# Designing a minibinder against glucan synthase 1-related protein

The target surface covered by the binder was a helical stretch bearing acidic and nonpolar side chains, bordered by loops rich in glycine and further acids. It belonged to glucan synthase 1-related protein, shown here as a sequence that may be just one domain. All structures and outcomes below were computed, and none was measured in an experiment.

Target sequence: MSEISAIWERIEAWHAANDQTENLNPGATAEALAQAEKDMGLTFPPEMRESLLRHDGSVDDSWPTGELLSLERMADERKVWMDLLQDGTFDGNASHNESSEALQPGWWNPAWIPLDADGGGNGAVIDLAPGPQGTVGQVIDMDHEVGPSGPKYVSLAAYLEAMLERLSEAEE

Starting binder, a 78-residue minibinder: SERRRRRRRRARIRRFERRFERYKRRYENGRRDRRRGRNSLKFLYAWIRNVIRRNDYDEDEKRELYGLLREIREVLAE

This is the structural model for those sequences.
Amino acid sequence: MSEISAIWERIEAWHAANDQTENLNPGATAEALAQAEKDMGLTFPPEMRESLLRHDGSVDDSWPTGELLSLERMADERKVWMDLLQDGTFDGNASHNESSEALQPGWWNPAWIPLDADGGGNGAVIDLAPGPQGTVGQVIDMDHEVGPSGPKYVSLAAYLEAMLERLSEAEE
Amino acid sequence: SERRRRRRRRARIRRFERRFERYKRRYENGRRDRRRGRNSLKFLYAWIRNVIRRNDYDEDEKRELYGLLREIREVLAE
Repeated sequence: MSEISAIWERIEAWHAANDQTENLNPGATAEALAQAEKDMGLTFPPEMRESLLRHDGSVDDSWPTGELLSLERMADERKVWMDLLQDGTFDGNASHNESSEALQPGWWNPAWIPLDADGGGNGAVIDLAPGPQGTVGQVIDMDHEVGPSGPKYVSLAAYLEAMLERLSEAEE
Repeated sequence: SERRRRRRRRARIRRFERRFERYKRRYENGRRDRRRGRNSLKFLYAWIRNVIRRNDYDEDEKRELYGLLREIREVLAE
């Protein structure tokens, strides 16, 4: 059993125990995944593909951080960032992360994929083009006022483990 | 429940309003912060448009959000 599958089994068990299974979307199709990769011009890491094939995000306001994004929602969120990047909105902001060897410089990067969203312009992001000391697939934070930071998690698996922990704490 | 979902949606609108007031002040009053204030307002504008397109909000809530978009545009035109 893969690490991603094992973690999802535990997250699913939590949802089932709390009568919230409907808050997890069904898995994406392989066709939708391939189309998303083509549209973004990116190749998703195996862990990301496996996770999306199992659950294509969550219902809004049902995830510990607000919303775990589906493929469609990832594209929508990414489009906002990409439009603003391309119109020069972030020119002059890049200096915030120049001291980090784990992240490439810049306020946004075309190889970043929104992973979750708090509904206010912030969220976790999967980084497919890290700096020299980073790891492809690392999870960073993006705050629209402060800029990117992290990585907070070395991998999607680590991110999902943390989400399971937060779900378990909310049980009380 | 519908009542709980409505409360969360309205709380989100109020958060947008508070962010707008903060970004407007930064844009209007801060010499060094004017560029960041402008960028934050442009981001907030684009984000609210995205939220409206999700069609989770009722007509009164949408009217409030469009009103906020208009205010942001007016500030940016100054």

The binder's arginine-rich first helix lay along the target's loops, while its second helix met both the loops and the helical stretch. Every change was made in the binder and judged against the working design, the best one up to that point.

## 1. Positions 19, 42 and 54

With lysine in place of Arg19 in the first helix, and threonine in place of Lys42 and aspartate in place of Arg54 in the second, the design was a poorer predicted binder and was dropped. Originally, Arg19 had hydrogen-bonded to the target's His144, Lys42 had paired with its Asp87, and Arg54 with its Asp60 and Glu67. The variant could not be placed reliably on the target. Losing positive charge beside these acids may have hurt, but no single change could be blamed.

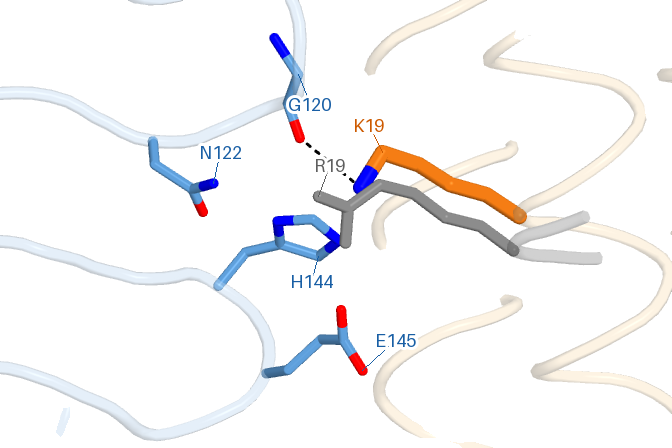
Lysine in place of Arg19 near the target's His144 and Glu145, with the old side chain gray, the new one orange and target residues blue. Each close-up shows one of several predicted models, with close polar atoms joined by dashes; the text goes by what most predictions agree on, which may be fewer bonds.

## 2. Position 50

Leucine in place of Asn50, in the second helix, was predicted to bind far more tightly and became the working design. Asparagine had rested only against the target's Val80, whereas leucine also reached Asp76 and Glu77. The binder's Phe43 now met Val80 too, and its Arg54 left the target's like-charged Arg73 for Glu72. A nonpolar side chain probably suited this spot because it could cover the valine and the acids' carbon stems without burying a polar amide.

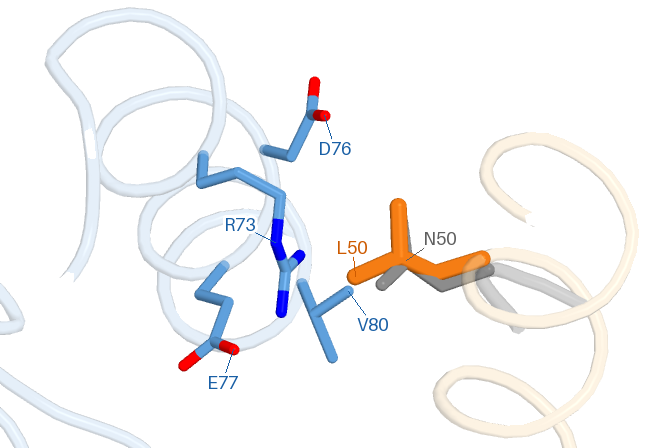
Leucine in place of Asn50 beside the target's Asp76, Glu77 and Val80.

## 3. Position 39

The modelled interface improved with glutamine in place of Asn39, in the second helix, and the change was kept. Both amides hydrogen-bonded to the target's Asn93 and the backbone of its Thr89, while the binder's Arg26 lost a salt bridge to the target's Glu145. These contacts did not explain the gain.

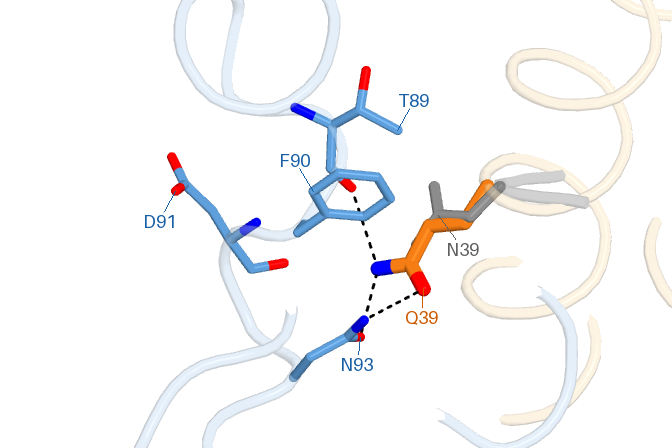
Glutamine in place of Asn39 near the target's Thr89 and Asn93.

## 4. Positions 23 and 36

Tryptophan in place of Tyr23 in the first helix, with tyrosine in place of Arg36 in the second, was predicted to destabilize the complex greatly, and both were discarded. Tyr23 had hydrogen-bonded to the target's His144 and Glu145; tryptophan, lacking the hydroxyl, only grazed Glu145. Tyr36 lay against the target's Asn93 and Trp107 but gave up arginine's bond to the Glu145 backbone. The binder's Lys42 and Trp47 also lost polar contacts, so new packing apparently failed to repay a wider disruption.

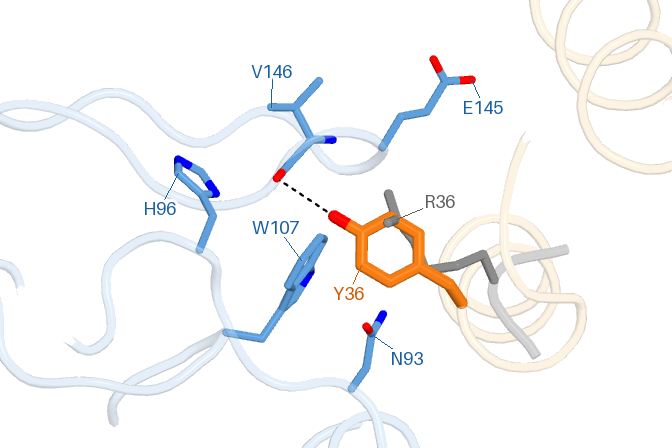
Tyrosine in place of Arg36 among the target's Asn93, Trp107 and Glu145.

## 5. Positions 9 and 40

Tyrosine in place of Arg9 in the first helix and asparagine in place of Ser40 in the second gave a better predicted binder, which became the working design. Neither original residue had a lasting hold on the target, nor did Tyr9. Asn40 brushed the target's His144 and Glu145, and the binder's Gln39 settled against its Phe90. Such small shifts left the cause unclear.

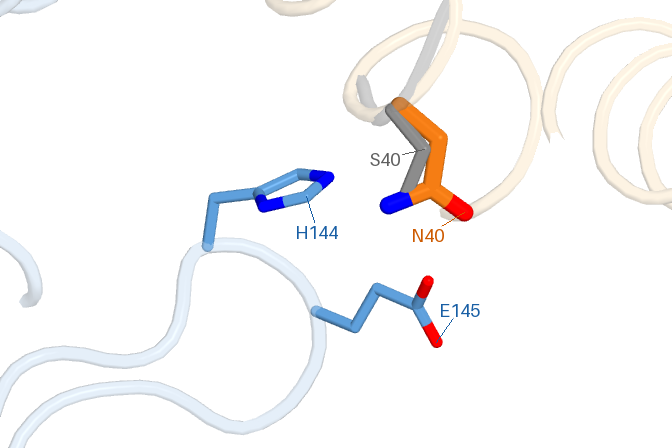
Asparagine in place of Ser40 near the target's His144 and Glu145.

## 6. Positions 16, 54 and 55

Tyrosine in place of Phe16, aspartate in place of Arg54 and tyrosine in place of Asn55 were together predicted to stabilize the complex, and all were carried forward. In the first helix, Tyr16 made a hydrogen bond to the target's Gly119 backbone, which phenylalanine had only skimmed. At the end of the second helix, Asp54 traded arginine's salt bridges with the target's Glu72 and Asp76 for one with Arg73, although it sat near the like-charged Asp76.

In the following loop, Asn55 had scarcely reached the target's Asp60. Tyr55 lay against Asp60, Glu67 and Arg73, hydrogen-bonding to the latter two. Credit belonged to the group: aspartate at 54 had also appeared in design 1, so its value may depend on its surroundings.

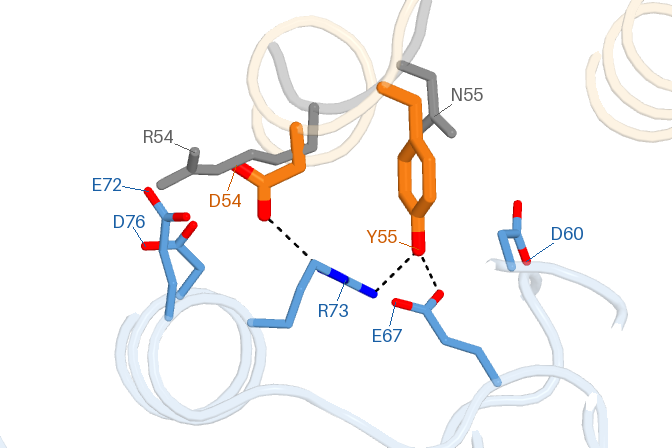
Aspartate in place of Arg54 and tyrosine in place of Asn55 near the target's Asp60, Glu67, Arg73 and Asp76.

## 7. Positions 9, 25 and 47

Arginine in place of Tyr9, aspartate in place of Arg25 and tyrosine in place of Trp47 left predicted binding about the same, and were not adopted. The two first-helix positions had little or no contact with the target either way. In the second helix, Tyr47 covered the target's Glu77 and Gly119 to Gly121 as tryptophan had, adding a hydrogen bond to Glu77. Glycines leave the backbone exposed, and either flat ring seemed able to lie on it.

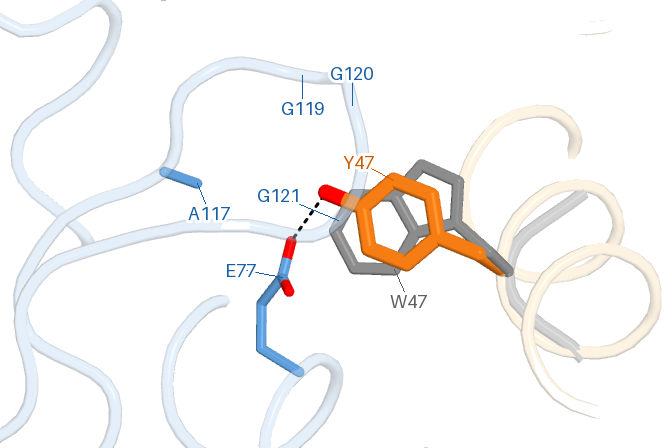
Tyrosine in place of Trp47 beside the target's Glu77 and Gly119 to Gly121.

## 8. Position 42

Alanine in place of Lys42, in the second helix, made no real difference to the score, and lysine stayed. Lysine had formed a salt bridge with the target's Asp87, hydrogen-bonded to Thr89 and leaned on Leu84; alanine kept only faint contact with Leu84 and Thr89. Perhaps lysine's bonds did little more than replace those both partners could make with water.

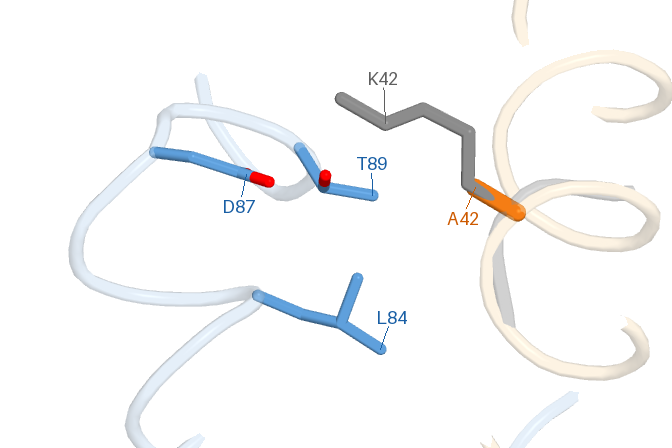
Alanine in place of Lys42 near the target's Leu84, Asp87 and Thr89.

## 9. Positions 8, 9 and 43

A design with lysine in place of Arg8, arginine in place of Tyr9 and aspartate in place of Phe43 was far inferior by the score and was set aside. In the first helix, Arg8 had paired with the target's Asp60 and Asp61, while Tyr9 was marginal. In the second, Phe43 had nestled among the target's Val80, Trp81, Leu84, Gly121 and His144. No dependable bound arrangement emerged. A charge in that largely nonpolar pocket was the likeliest cause, though it was not isolated here.

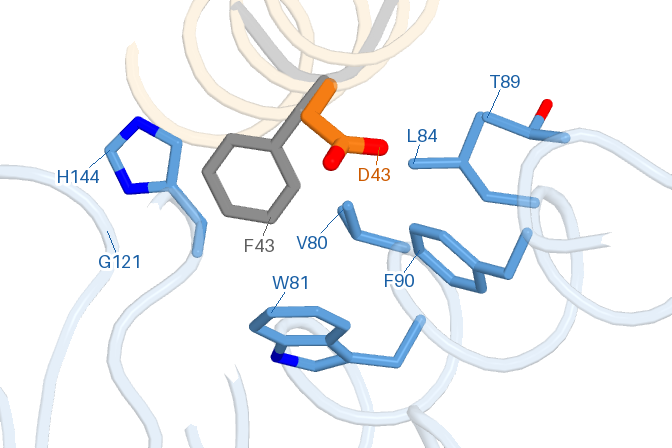
Aspartate in place of Phe43, laid onto the earlier design's pose, near the target's Val80, Trp81 and Leu84.

## 10. Position 35

Predicted binding was essentially unchanged by asparagine in place of Arg35, in the second helix, so the working design stood. Arginine had only skimmed the target's Asp91, Gly92 and Asn93, and asparagine made no lasting contact. There was apparently little to lose.

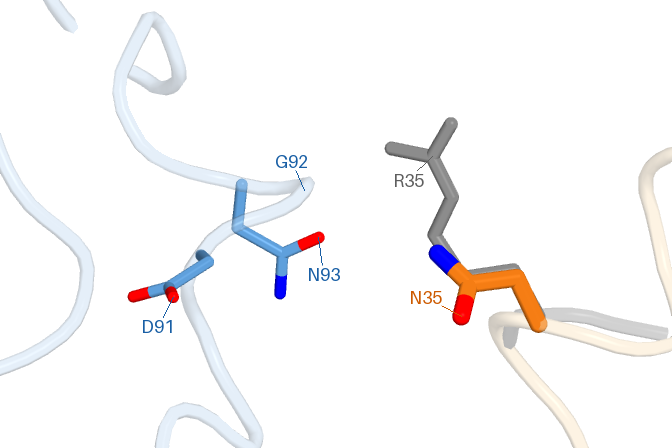
Asparagine in place of Arg35 near the target's Asp91, Gly92 and Asn93.

## 11. Positions 15, 43 and 55

With histidine in place of Arg15, histidine in place of Phe43 and alanine in place of Tyr55, the modelled interface deteriorated sharply, and none was retained. Position 15, in the first helix, stayed clear of the target. His43, smaller and more polar than phenylalanine, remained in the pocket but lost the target's Val80. Ala55 gave up all of tyrosine's contacts with the target's Asp60, Glu67 and Arg73. Either loss, or both, could have been responsible.

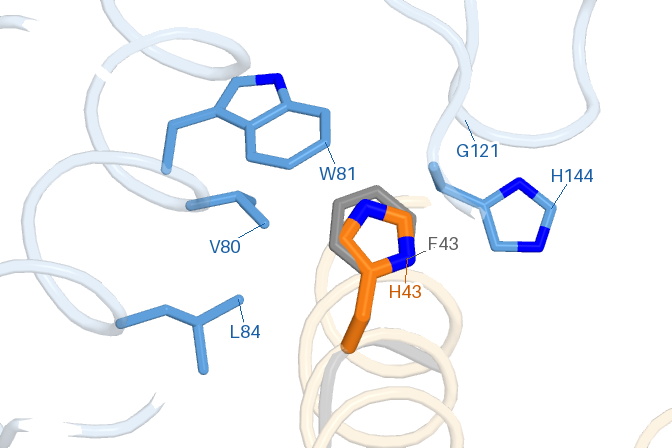
Histidine in place of Phe43 among the target's Val80, Trp81, Leu84 and His144.

## 12. Position 22

Glutamine in place of Arg22, in the first helix, scored about level with the working design and was not kept. A salt bridge with the target's Glu145 dwindled to a glancing contact. The binder's Tyr23 and Arg26 also engaged that acid, which may have made Arg22 dispensable.

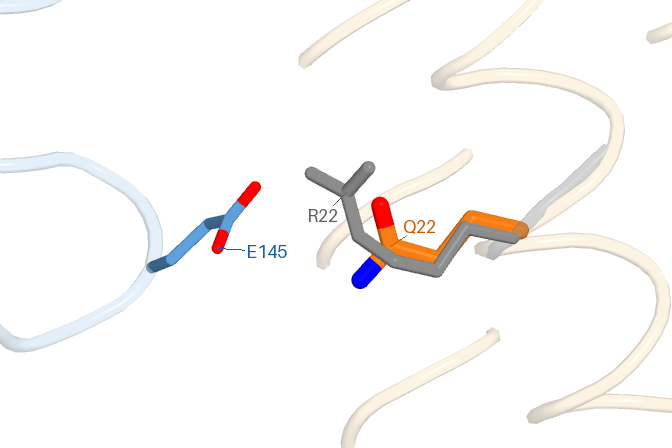
Glutamine in place of Arg22 beside the target's Glu145.

## 13. Position 36

Leucine in place of Arg36, in the second helix, gave neither a better nor a poorer predicted binder, and arginine remained. Leucine could not form arginine's hydrogen bond to the target's Glu145 backbone and hardly reached that residue. The bond thus seemed optional, suggesting that its loss alone did not explain design 4.

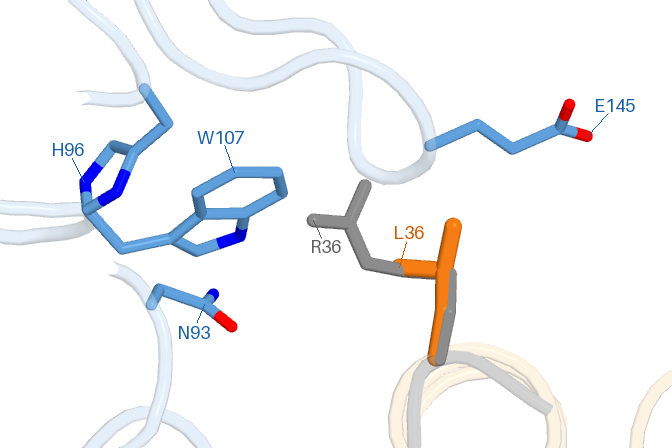
Leucine in place of Arg36 near the target's Asn93, Trp107 and Glu145.

## 14. Positions 12 and 54

The design with leucine in place of Arg12 and arginine in place of Asp54 was predicted to bind more weakly and was dropped. In the first helix, Leu12 lost arginine's salt bridge to the target's Asp60 and merely grazed Gly119. In the second, Arg54 put a positive charge beside the target's Arg73, where aspartate had been attracted to it. Both changes plausibly worsened the charge match, but their effects were not separated.

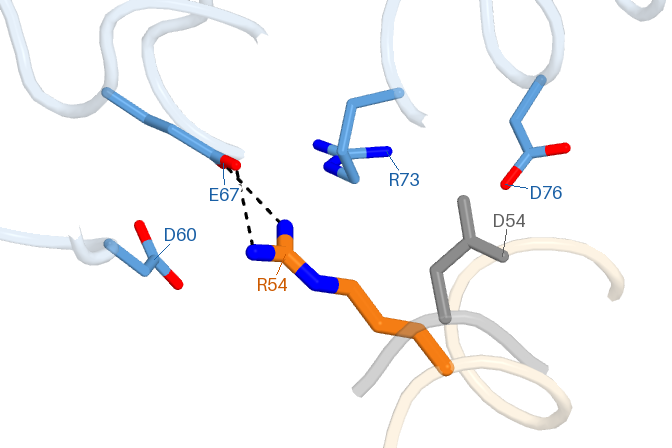
Arginine in place of Asp54 near the target's Arg73 and Asp76.

## 15. Position 43

On its own, aspartate in place of Phe43, in the second helix, was predicted to bind far more weakly and was rejected. Phenylalanine had filled the pocket around the target's Val80, Trp81 and Leu84, whereas the variant found no reliable placement. A short, charged side chain would leave that space unfilled and be costly to strip of water. This change alone could account for design 9.

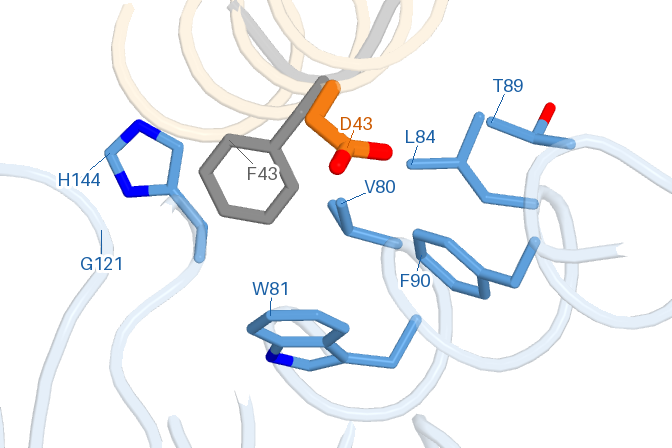
Aspartate in place of Phe43, laid onto the earlier design's pose, with the target's Val80, Trp81, Leu84 and His144.

## The final design

Design 6 was the best overall, a far better predicted binder than the start, with a confidently modelled interface. It carried Tyr9, Tyr16, Gln39, Asn40, Leu50, Asp54 and Tyr55.

Final sequence: SERRRRRRYRARIRRYERRFERYKRRYENGRRDRRRGRQNLKFLYAWIRLVIRDYDYDEDEKRELYGLLREIREVLAE

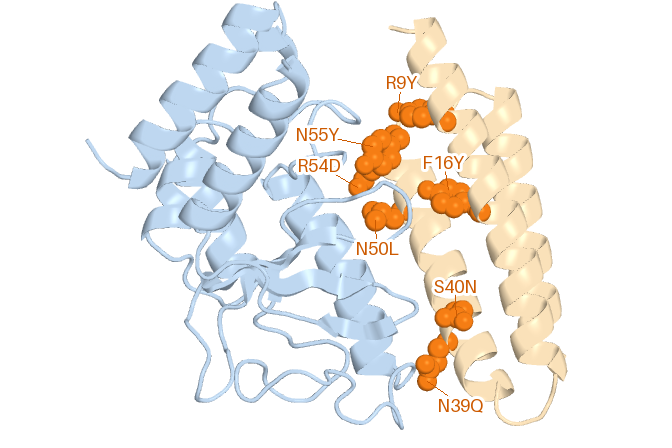
The whole final complex, with the target pale blue, the binder pale orange and side chains that differ from the start as orange spheres.

## What this target wants from a binder

The predictions favored a nonpolar core on the binder's second helix: phenylalanine at 43 in the target's Val80, Trp81 and Leu84 pocket, leucine at 50 over Val80, and an aromatic ring at 47 on the glycine loop. Glutamine was preferred to asparagine at 39.

Around that core, they favored polar partners, on evidence from grouped changes: tyrosines at 16, 23 and 55 for hydrogen bonds, arginine at 12 facing the target's Asp60, and, alongside Tyr55, aspartate at 54 facing its Arg73. The binder's positive residues at 22, 35, 36 and 42 were individually replaceable.

Above all, the predictions argued against aspartate at 43. They also disfavored combinations that stripped Tyr23 or Tyr55 of their hydrogen bonds, or that lost Arg12 while setting arginine beside the target's Arg73.